The nanobody in this series covers two helices of a molluscan homeodomain-only protein, along with the loop leading into the first. One helix presents glutamates, an arginine and a glutamine, while the other mixes a tryptophan and a cysteine with polar and basic side chains.

Target sequence: MSVSNANIQAQLTPSTRLPKIKEDQERVLQSNFSSNRNPTDLDQTLIAAEAGLSEEDVKLWYQHRLACWRQQQGLPANSRSIMD

Starting nanobody: EVQLVESGGGLVQPGGSLTLSCAASGFTLSLYDMAWYRQAPGKKRELVAGISIFGTTRYADSVKGRFTISRDNAKNSVYLQMNSLRAEDTAVYYCAASFQFLATRESQFDYWGQGTLVTVSS

All structures and binding effects described here are computed, and none is measured. Residues are numbered sequentially along each chain, without an antibody numbering scheme. Each variant is built from and compared with the parent, meaning the best design so far.

## Leu31→Ile

Replacing Leu31 in the binder's CDR1 with isoleucine leaves predicted binding about the same. Both isomers rest against target Cys68 and Gln71 and make a backbone hydrogen bond to Gln72. Isoleucine adds packing against Gln72 without evident benefit, so the starting design remains the parent.

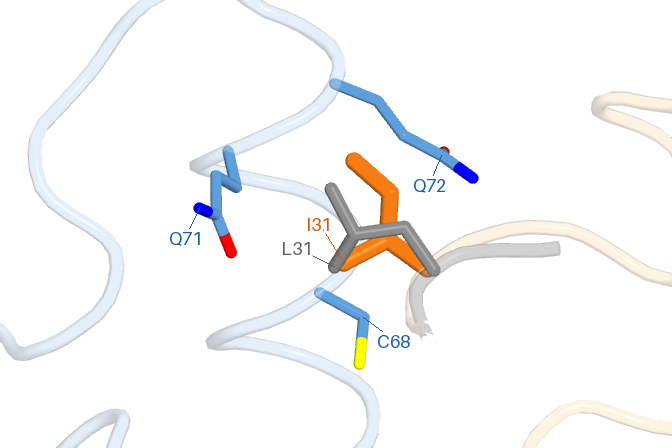
Leu31→Ile, with the old side chain gray, the new one orange, and target Cys68, Gln71 and Gln72 blue. Throughout, dashed lines are the polar contacts of just the one model drawn; some don't hold up in repeat predictions, and the text doesn't count them.

## Leu31→Ile and Phe54→Val

Pairing Leu31→Ile with Phe54→Val in CDR2 gives a better predicted binder. Phenylalanine touches target Leu18, Glu26, Trp61, His64 and Arg65, whereas valine keeps only Leu18 and Trp61. However, binder Ile53 now reaches His64 and Arg65, and binder Tyr32 reaches Gln72.

Since Ile31 alone is neutral, the gain probably comes from valine, whose smaller size may let its neighbours settle closer. Both replacements carry forward.

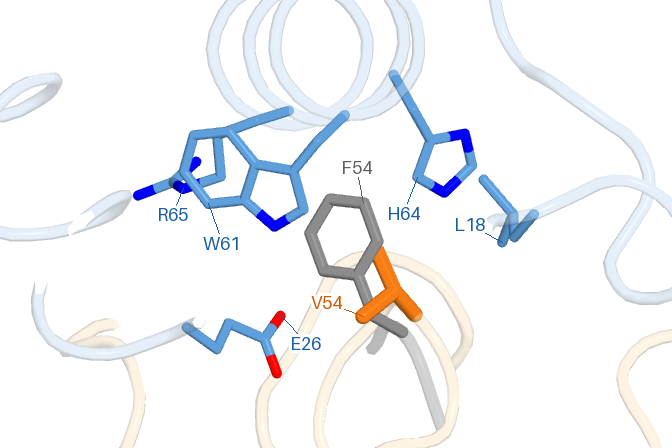
Phe54→Val among target Leu18, Glu26, Trp61, His64 and Arg65.

## Ser52→Lys

The predicted effect of Ser52→Lys in CDR2 is strongly negative. Serine hydrogen-bonds to target Glu26, and with lysine the nanobody cannot be placed reliably. A positive charge looks attractive beside glutamate, but the long side chain probably lacks room.

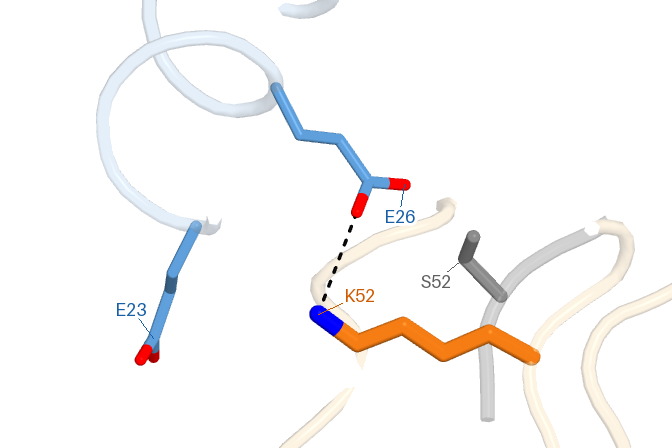
Ser52→Lys near target Glu23 and Glu26.

## Ile31→Asn

Ile31→Asn makes a poorer predicted binder. Asparagine retains both the backbone hydrogen bond and the packing with target Gln72, but loses Cys68 and Gln71. A polar amide seems less suited to that patch than a hydrocarbon side chain.

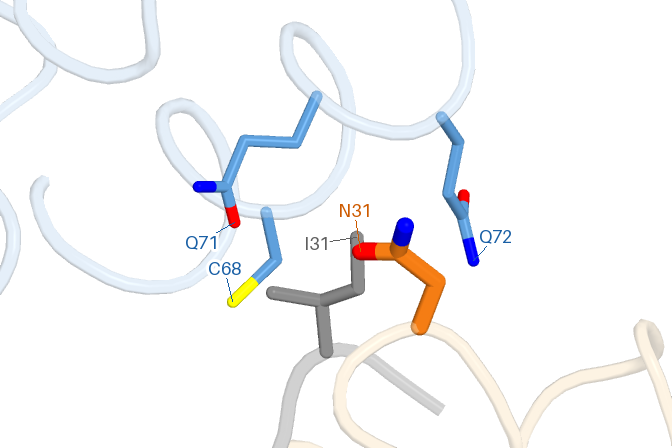
Ile31→Asn beside target Cys68, Gln71 and Gln72.

## Thr56→Tyr

With Thr56→Tyr in CDR2, the variant is a far poorer predicted binder. Threonine lies against target Glu23 and hydrogen-bonds to Glu26 and the backbone of Ile21. No dependable binding geometry emerges with tyrosine, whose ring probably carries its hydroxyl too far out to make those bonds.

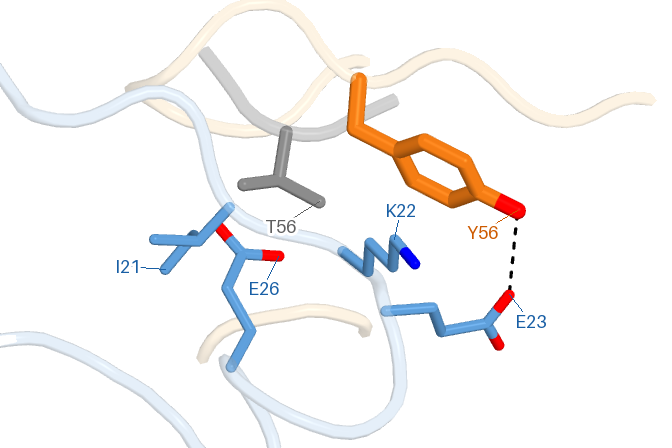
Thr56→Tyr with target Ile21, Lys22, Glu23 and Glu26.

## Ile53→Asp

Ile53→Asp in CDR2 has a large negative predicted effect. Isoleucine nestles against target His64, Arg65 and Cys68, while the aspartate variant's position is uncertain. Despite the nearby arginine, losing nonpolar packing and partly burying a charge is likely costly.

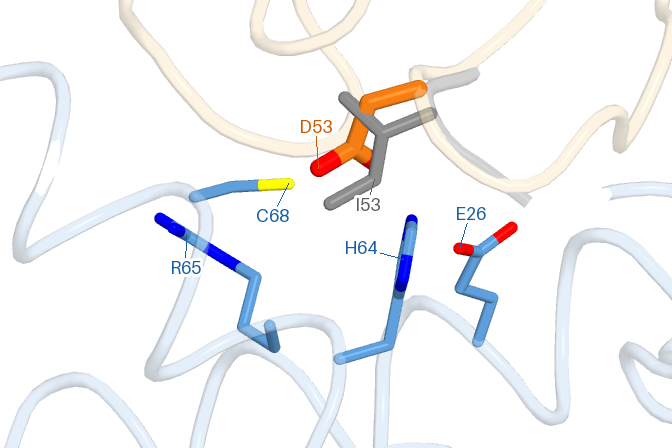
Ile53→Asp, laid onto the parent's pose, with target Glu26, His64, Arg65 and Cys68.

## Thr56→Ser

For Thr56→Ser, the predicted effect is negative. Serine keeps a hydroxyl, yet only grazes target Ile21, Lys22, Glu23 and Glu26, without threonine's hydrogen bonds. The missing methyl group may both supply packing and help aim the hydroxyl.

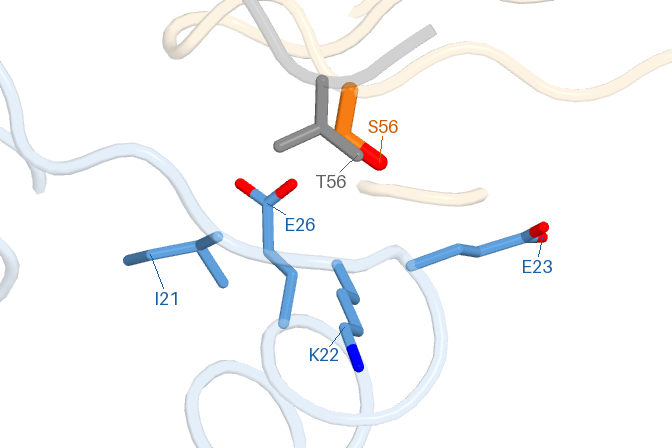
Thr56→Ser beside target Ile21, Lys22, Glu23 and Glu26.

## Phe101→Gly

Phe101→Gly in CDR3 yields a far better predicted binder. The ring lies against target Glu26, Gln30 and Trp61, whereas glycine merely brushes Gln30 and Arg65. Meanwhile, binder Phe99 gains a backbone hydrogen bond to Arg65.

Less bulk or more backbone freedom may let the loop adopt a fit worth more than the ring's contacts. This variant becomes the parent.

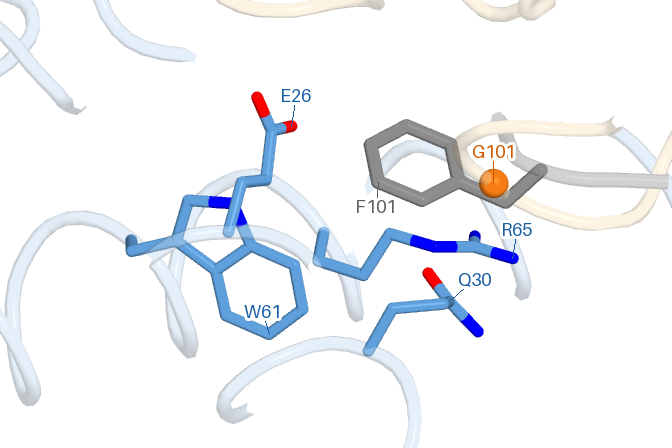
Phe101→Gly with target Glu26, Gln30, Trp61 and Arg65.

## Ile31→Gln and Ile53→Leu

Together, Ile31→Gln and Ile53→Leu have a strongly negative predicted effect. Both isoleucines touch target Cys68 in the parent, and the variant finds no convincing placement. Added polarity at 31, altered branching at 53, or both could be responsible.

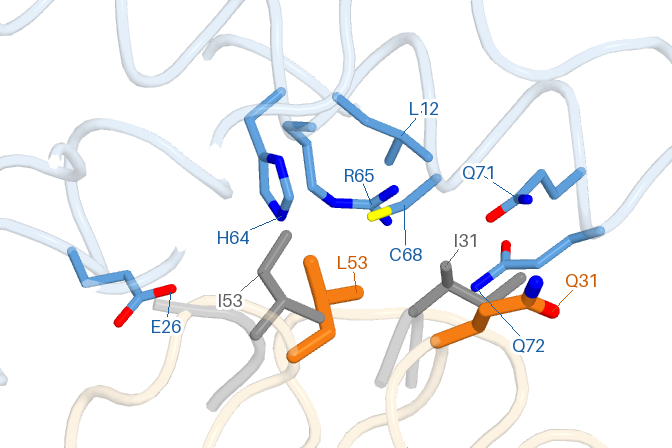
Ile31→Gln and Ile53→Leu with target residues including His64, Arg65, Cys68, Gln71 and Gln72.

## Tyr32→Gln and Ser52→Asp

Combining Tyr32→Gln in CDR1 with Ser52→Asp produces a much poorer predicted binder. The original residues contact target Gln72 and Glu26, respectively, but the new complex is too uncertain to read. Aspartate may repel Glu26, although this pair cannot separate the two effects.

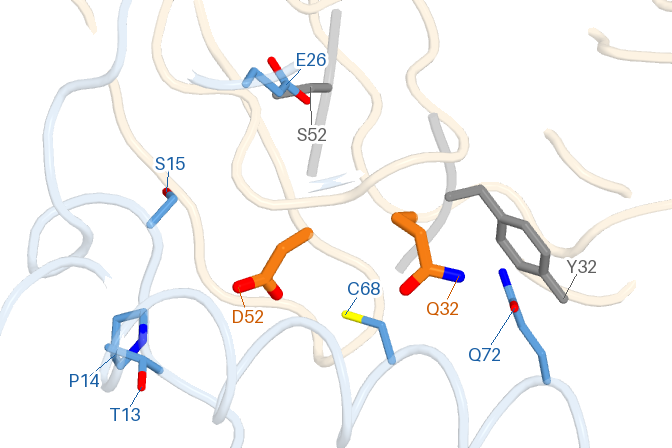
Tyr32→Gln and Ser52→Asp with target residues including Glu26, Cys68 and Gln72.

## Ile53→Gln and Phe99→Tyr

The predicted effect of Ile53→Gln with Phe99→Tyr in CDR3 is sharply negative. In the parent, both positions face the target helix bearing Arg65 and Gln72, while the variant has no well-defined fit. Each replacement adds a polar group to a nonpolar side chain, and either might disturb the packing.

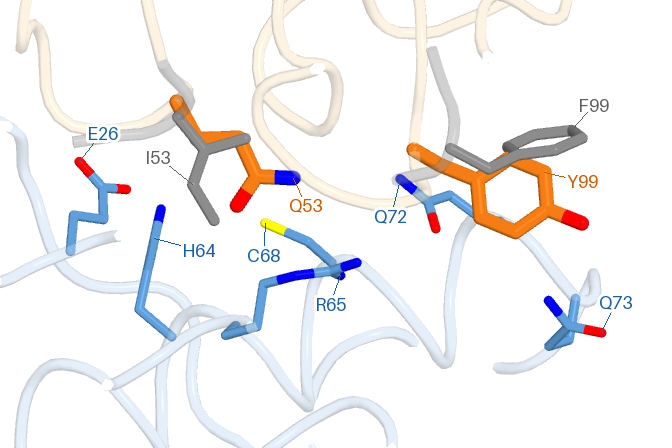
Ile53→Gln and Phe99→Tyr, laid onto the parent's pose, near target His64, Arg65, Cys68 and Gln72.

## Tyr32→Phe

Tyr32→Phe has an essentially neutral predicted effect. Either ring leans on target Gln72, suggesting that the hydroxyl contributes little. The parent keeps tyrosine.

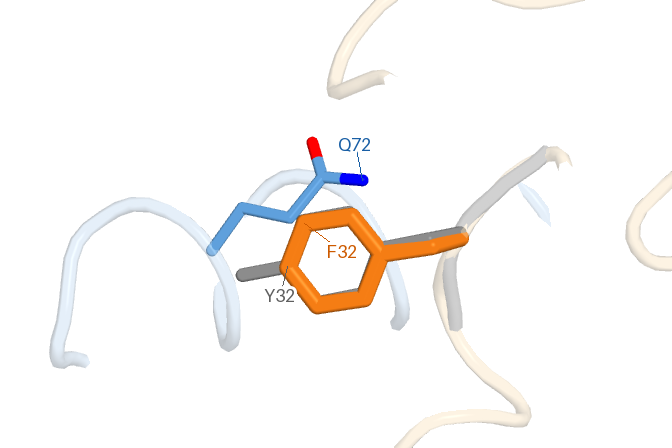
Tyr32→Phe beside target Gln72.

## Thr56→Ser alongside Gly101

Applied to the parent carrying Gly101, Thr56→Ser gives a far poorer predicted binder. Serine holds the hydrogen bond to target Glu26 this time, but loses the Ile21 backbone bond and the Glu23 packing. Binder Arg58 no longer sits close to the like-charged target Arg27, though any relief is apparently too small to compensate.

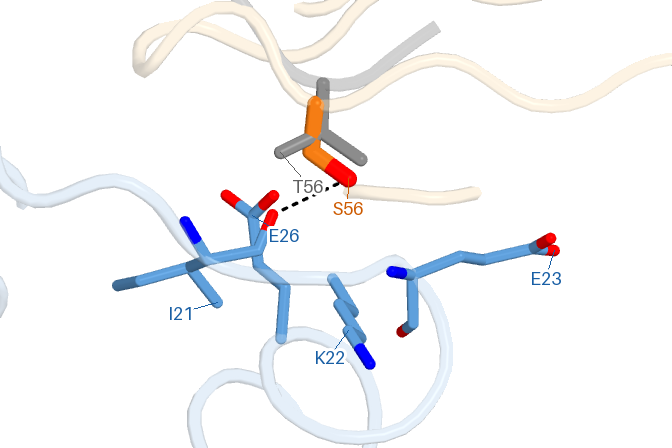
Thr56→Ser near target Ile21, Lys22, Glu23 and Glu26.

## Ile31→Ala and Arg58→His

Ile31→Ala plus Arg58→His in CDR2 has a large negative predicted effect. Alanine keeps the contacts with target Cys68 and Gln71 and the backbone bond to Gln72, but loses packing against Gln72. Histidine still touches target Glu23, adds a hydrogen bond to it, and removes the like-charge pairing with Arg27. These mixed changes do not explain so large a drop.

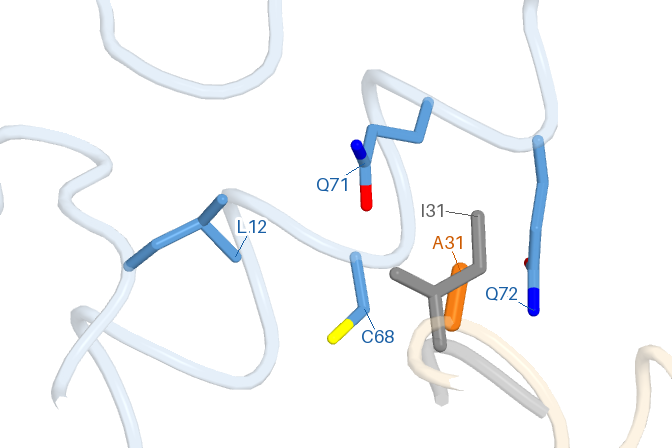
Ile31→Ala with target Leu12, Cys68, Gln71 and Gln72.

## Leu102→Lys

Leu102→Lys in CDR3 makes the nanobody a much poorer predicted binder. Leucine lies along target Glu26 and Arg27, with a backbone hydrogen bond to the latter. The lysine variant cannot be positioned with confidence, perhaps because it brings a positive charge up to Arg27.

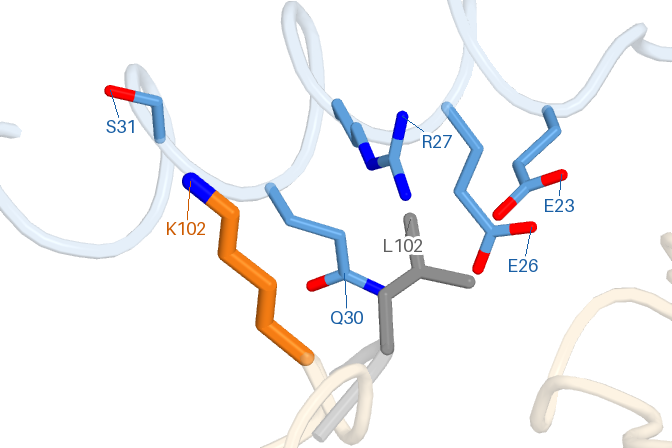
Leu102→Lys near target Glu23, Glu26, Arg27, Gln30 and Ser31.

## Phe99→Tyr and Gly101→Phe

When Phe99→Tyr accompanies Gly101→Phe, the predicted effect is negative. The restored ring at 101 meets target Gln30 and Arg65, while Tyr99 stays against Gln72 but lacks the backbone bond to Arg65. This fits the idea that bulk at 101 hinders the loop, although tyrosine may also contribute.

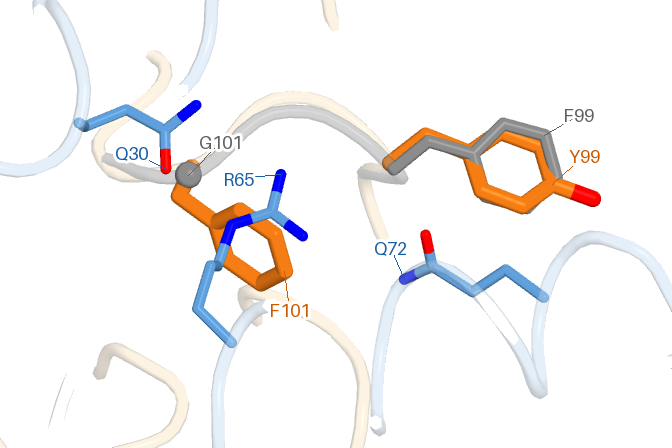
Phe99→Tyr and Gly101→Phe with target Gln30, Arg65 and Gln72.

## Ser52→Glu and Ile53→Val

The variant carrying Ser52→Glu and Ile53→Val is a far poorer predicted binder. Its modelled arrangement is unreliable, so only the parent offers clues. Glutamate would put a negative charge where serine bonds to target Glu26, and valine would offer less surface to His64, Arg65 and Cys68. Either could matter.

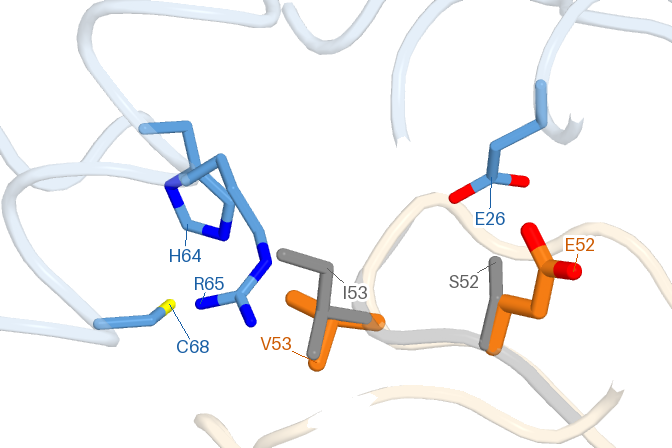
Ser52→Glu and Ile53→Val, laid onto the parent's pose, with target Glu26, His64, Arg65 and Cys68.

## Tyr32→Gln

On its own, Tyr32→Gln has a strongly negative predicted effect. The ring's contact with target Gln72 gives way to hydrogen bonds with Ser34 and Arg65, and the nanobody shifts. Binder Ile31 leaves Cys68 and Gln71, binder Ile53 trades His64 for Gln72, and binder Val54 picks up His64 and Arg65. Since phenylalanine is tolerated here, an aromatic ring probably helps hold CDR1 in place.

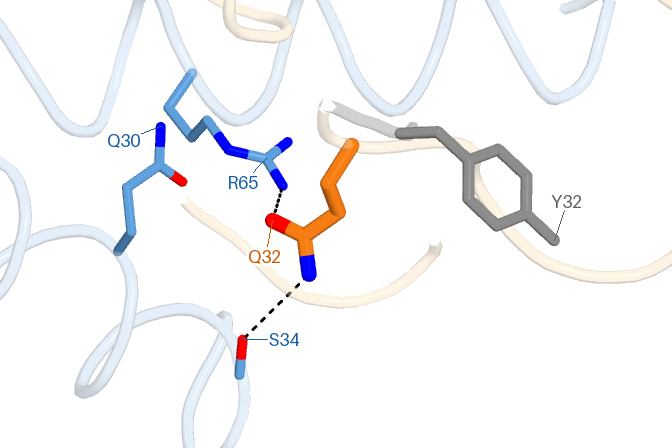
Tyr32→Gln, with the parent laid onto the new pose, near target Gln30, Ser34 and Arg65.

## What the target favors

The best design overall carries Leu31→Ile, Phe54→Val and Phe101→Gly. It is a far better predicted binder than the start, and its interface is modelled with moderate confidence.

Its sequence: EVQLVESGGGLVQPGGSLTLSCAASGFTLSIYDMAWYRQAPGKKRELVAGISIVGTTRYADSVKGRFTISRDNAKNSVYLQMNSLRAEDTAVYYCAASFQGLATRESQFDYWGQGTLVTVSS

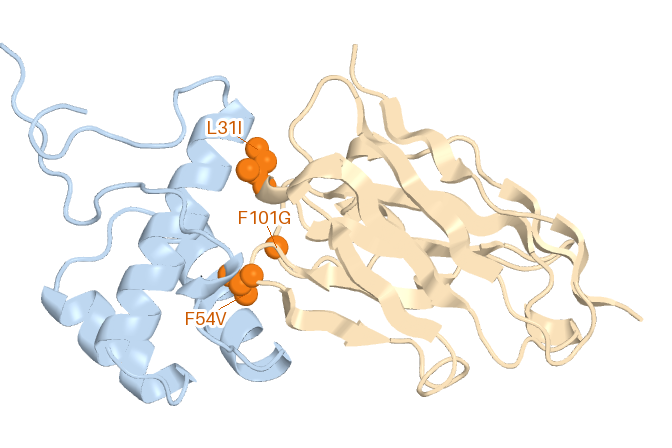
The whole complex, with the target pale blue, the binder pale orange and the side chains that differ from the start as orange spheres.

Along the target helix running from Trp61 to Gln72, the predictions favor nonpolar packing: isoleucine or leucine at binder position 31, an aromatic ring at 32 and isoleucine at 53. Binder Phe99 adds packing and a backbone hydrogen bond, though its replacement is never tested alone. Around target Glu26, they favor the short hydroxyl side chains of binder Ser52 and Thr56, with nonpolar Leu102 alongside.

At binder positions 54 and 101, valine and glycine fare better than phenylalanine, apparently because they let neighbouring residues engage. The changes to avoid, by these predictions, are large rings at those two positions, lysine at 52 or 102, aspartate at 53, polar amides at 31 or 32, and either trimming Thr56 to serine or enlarging it to tyrosine.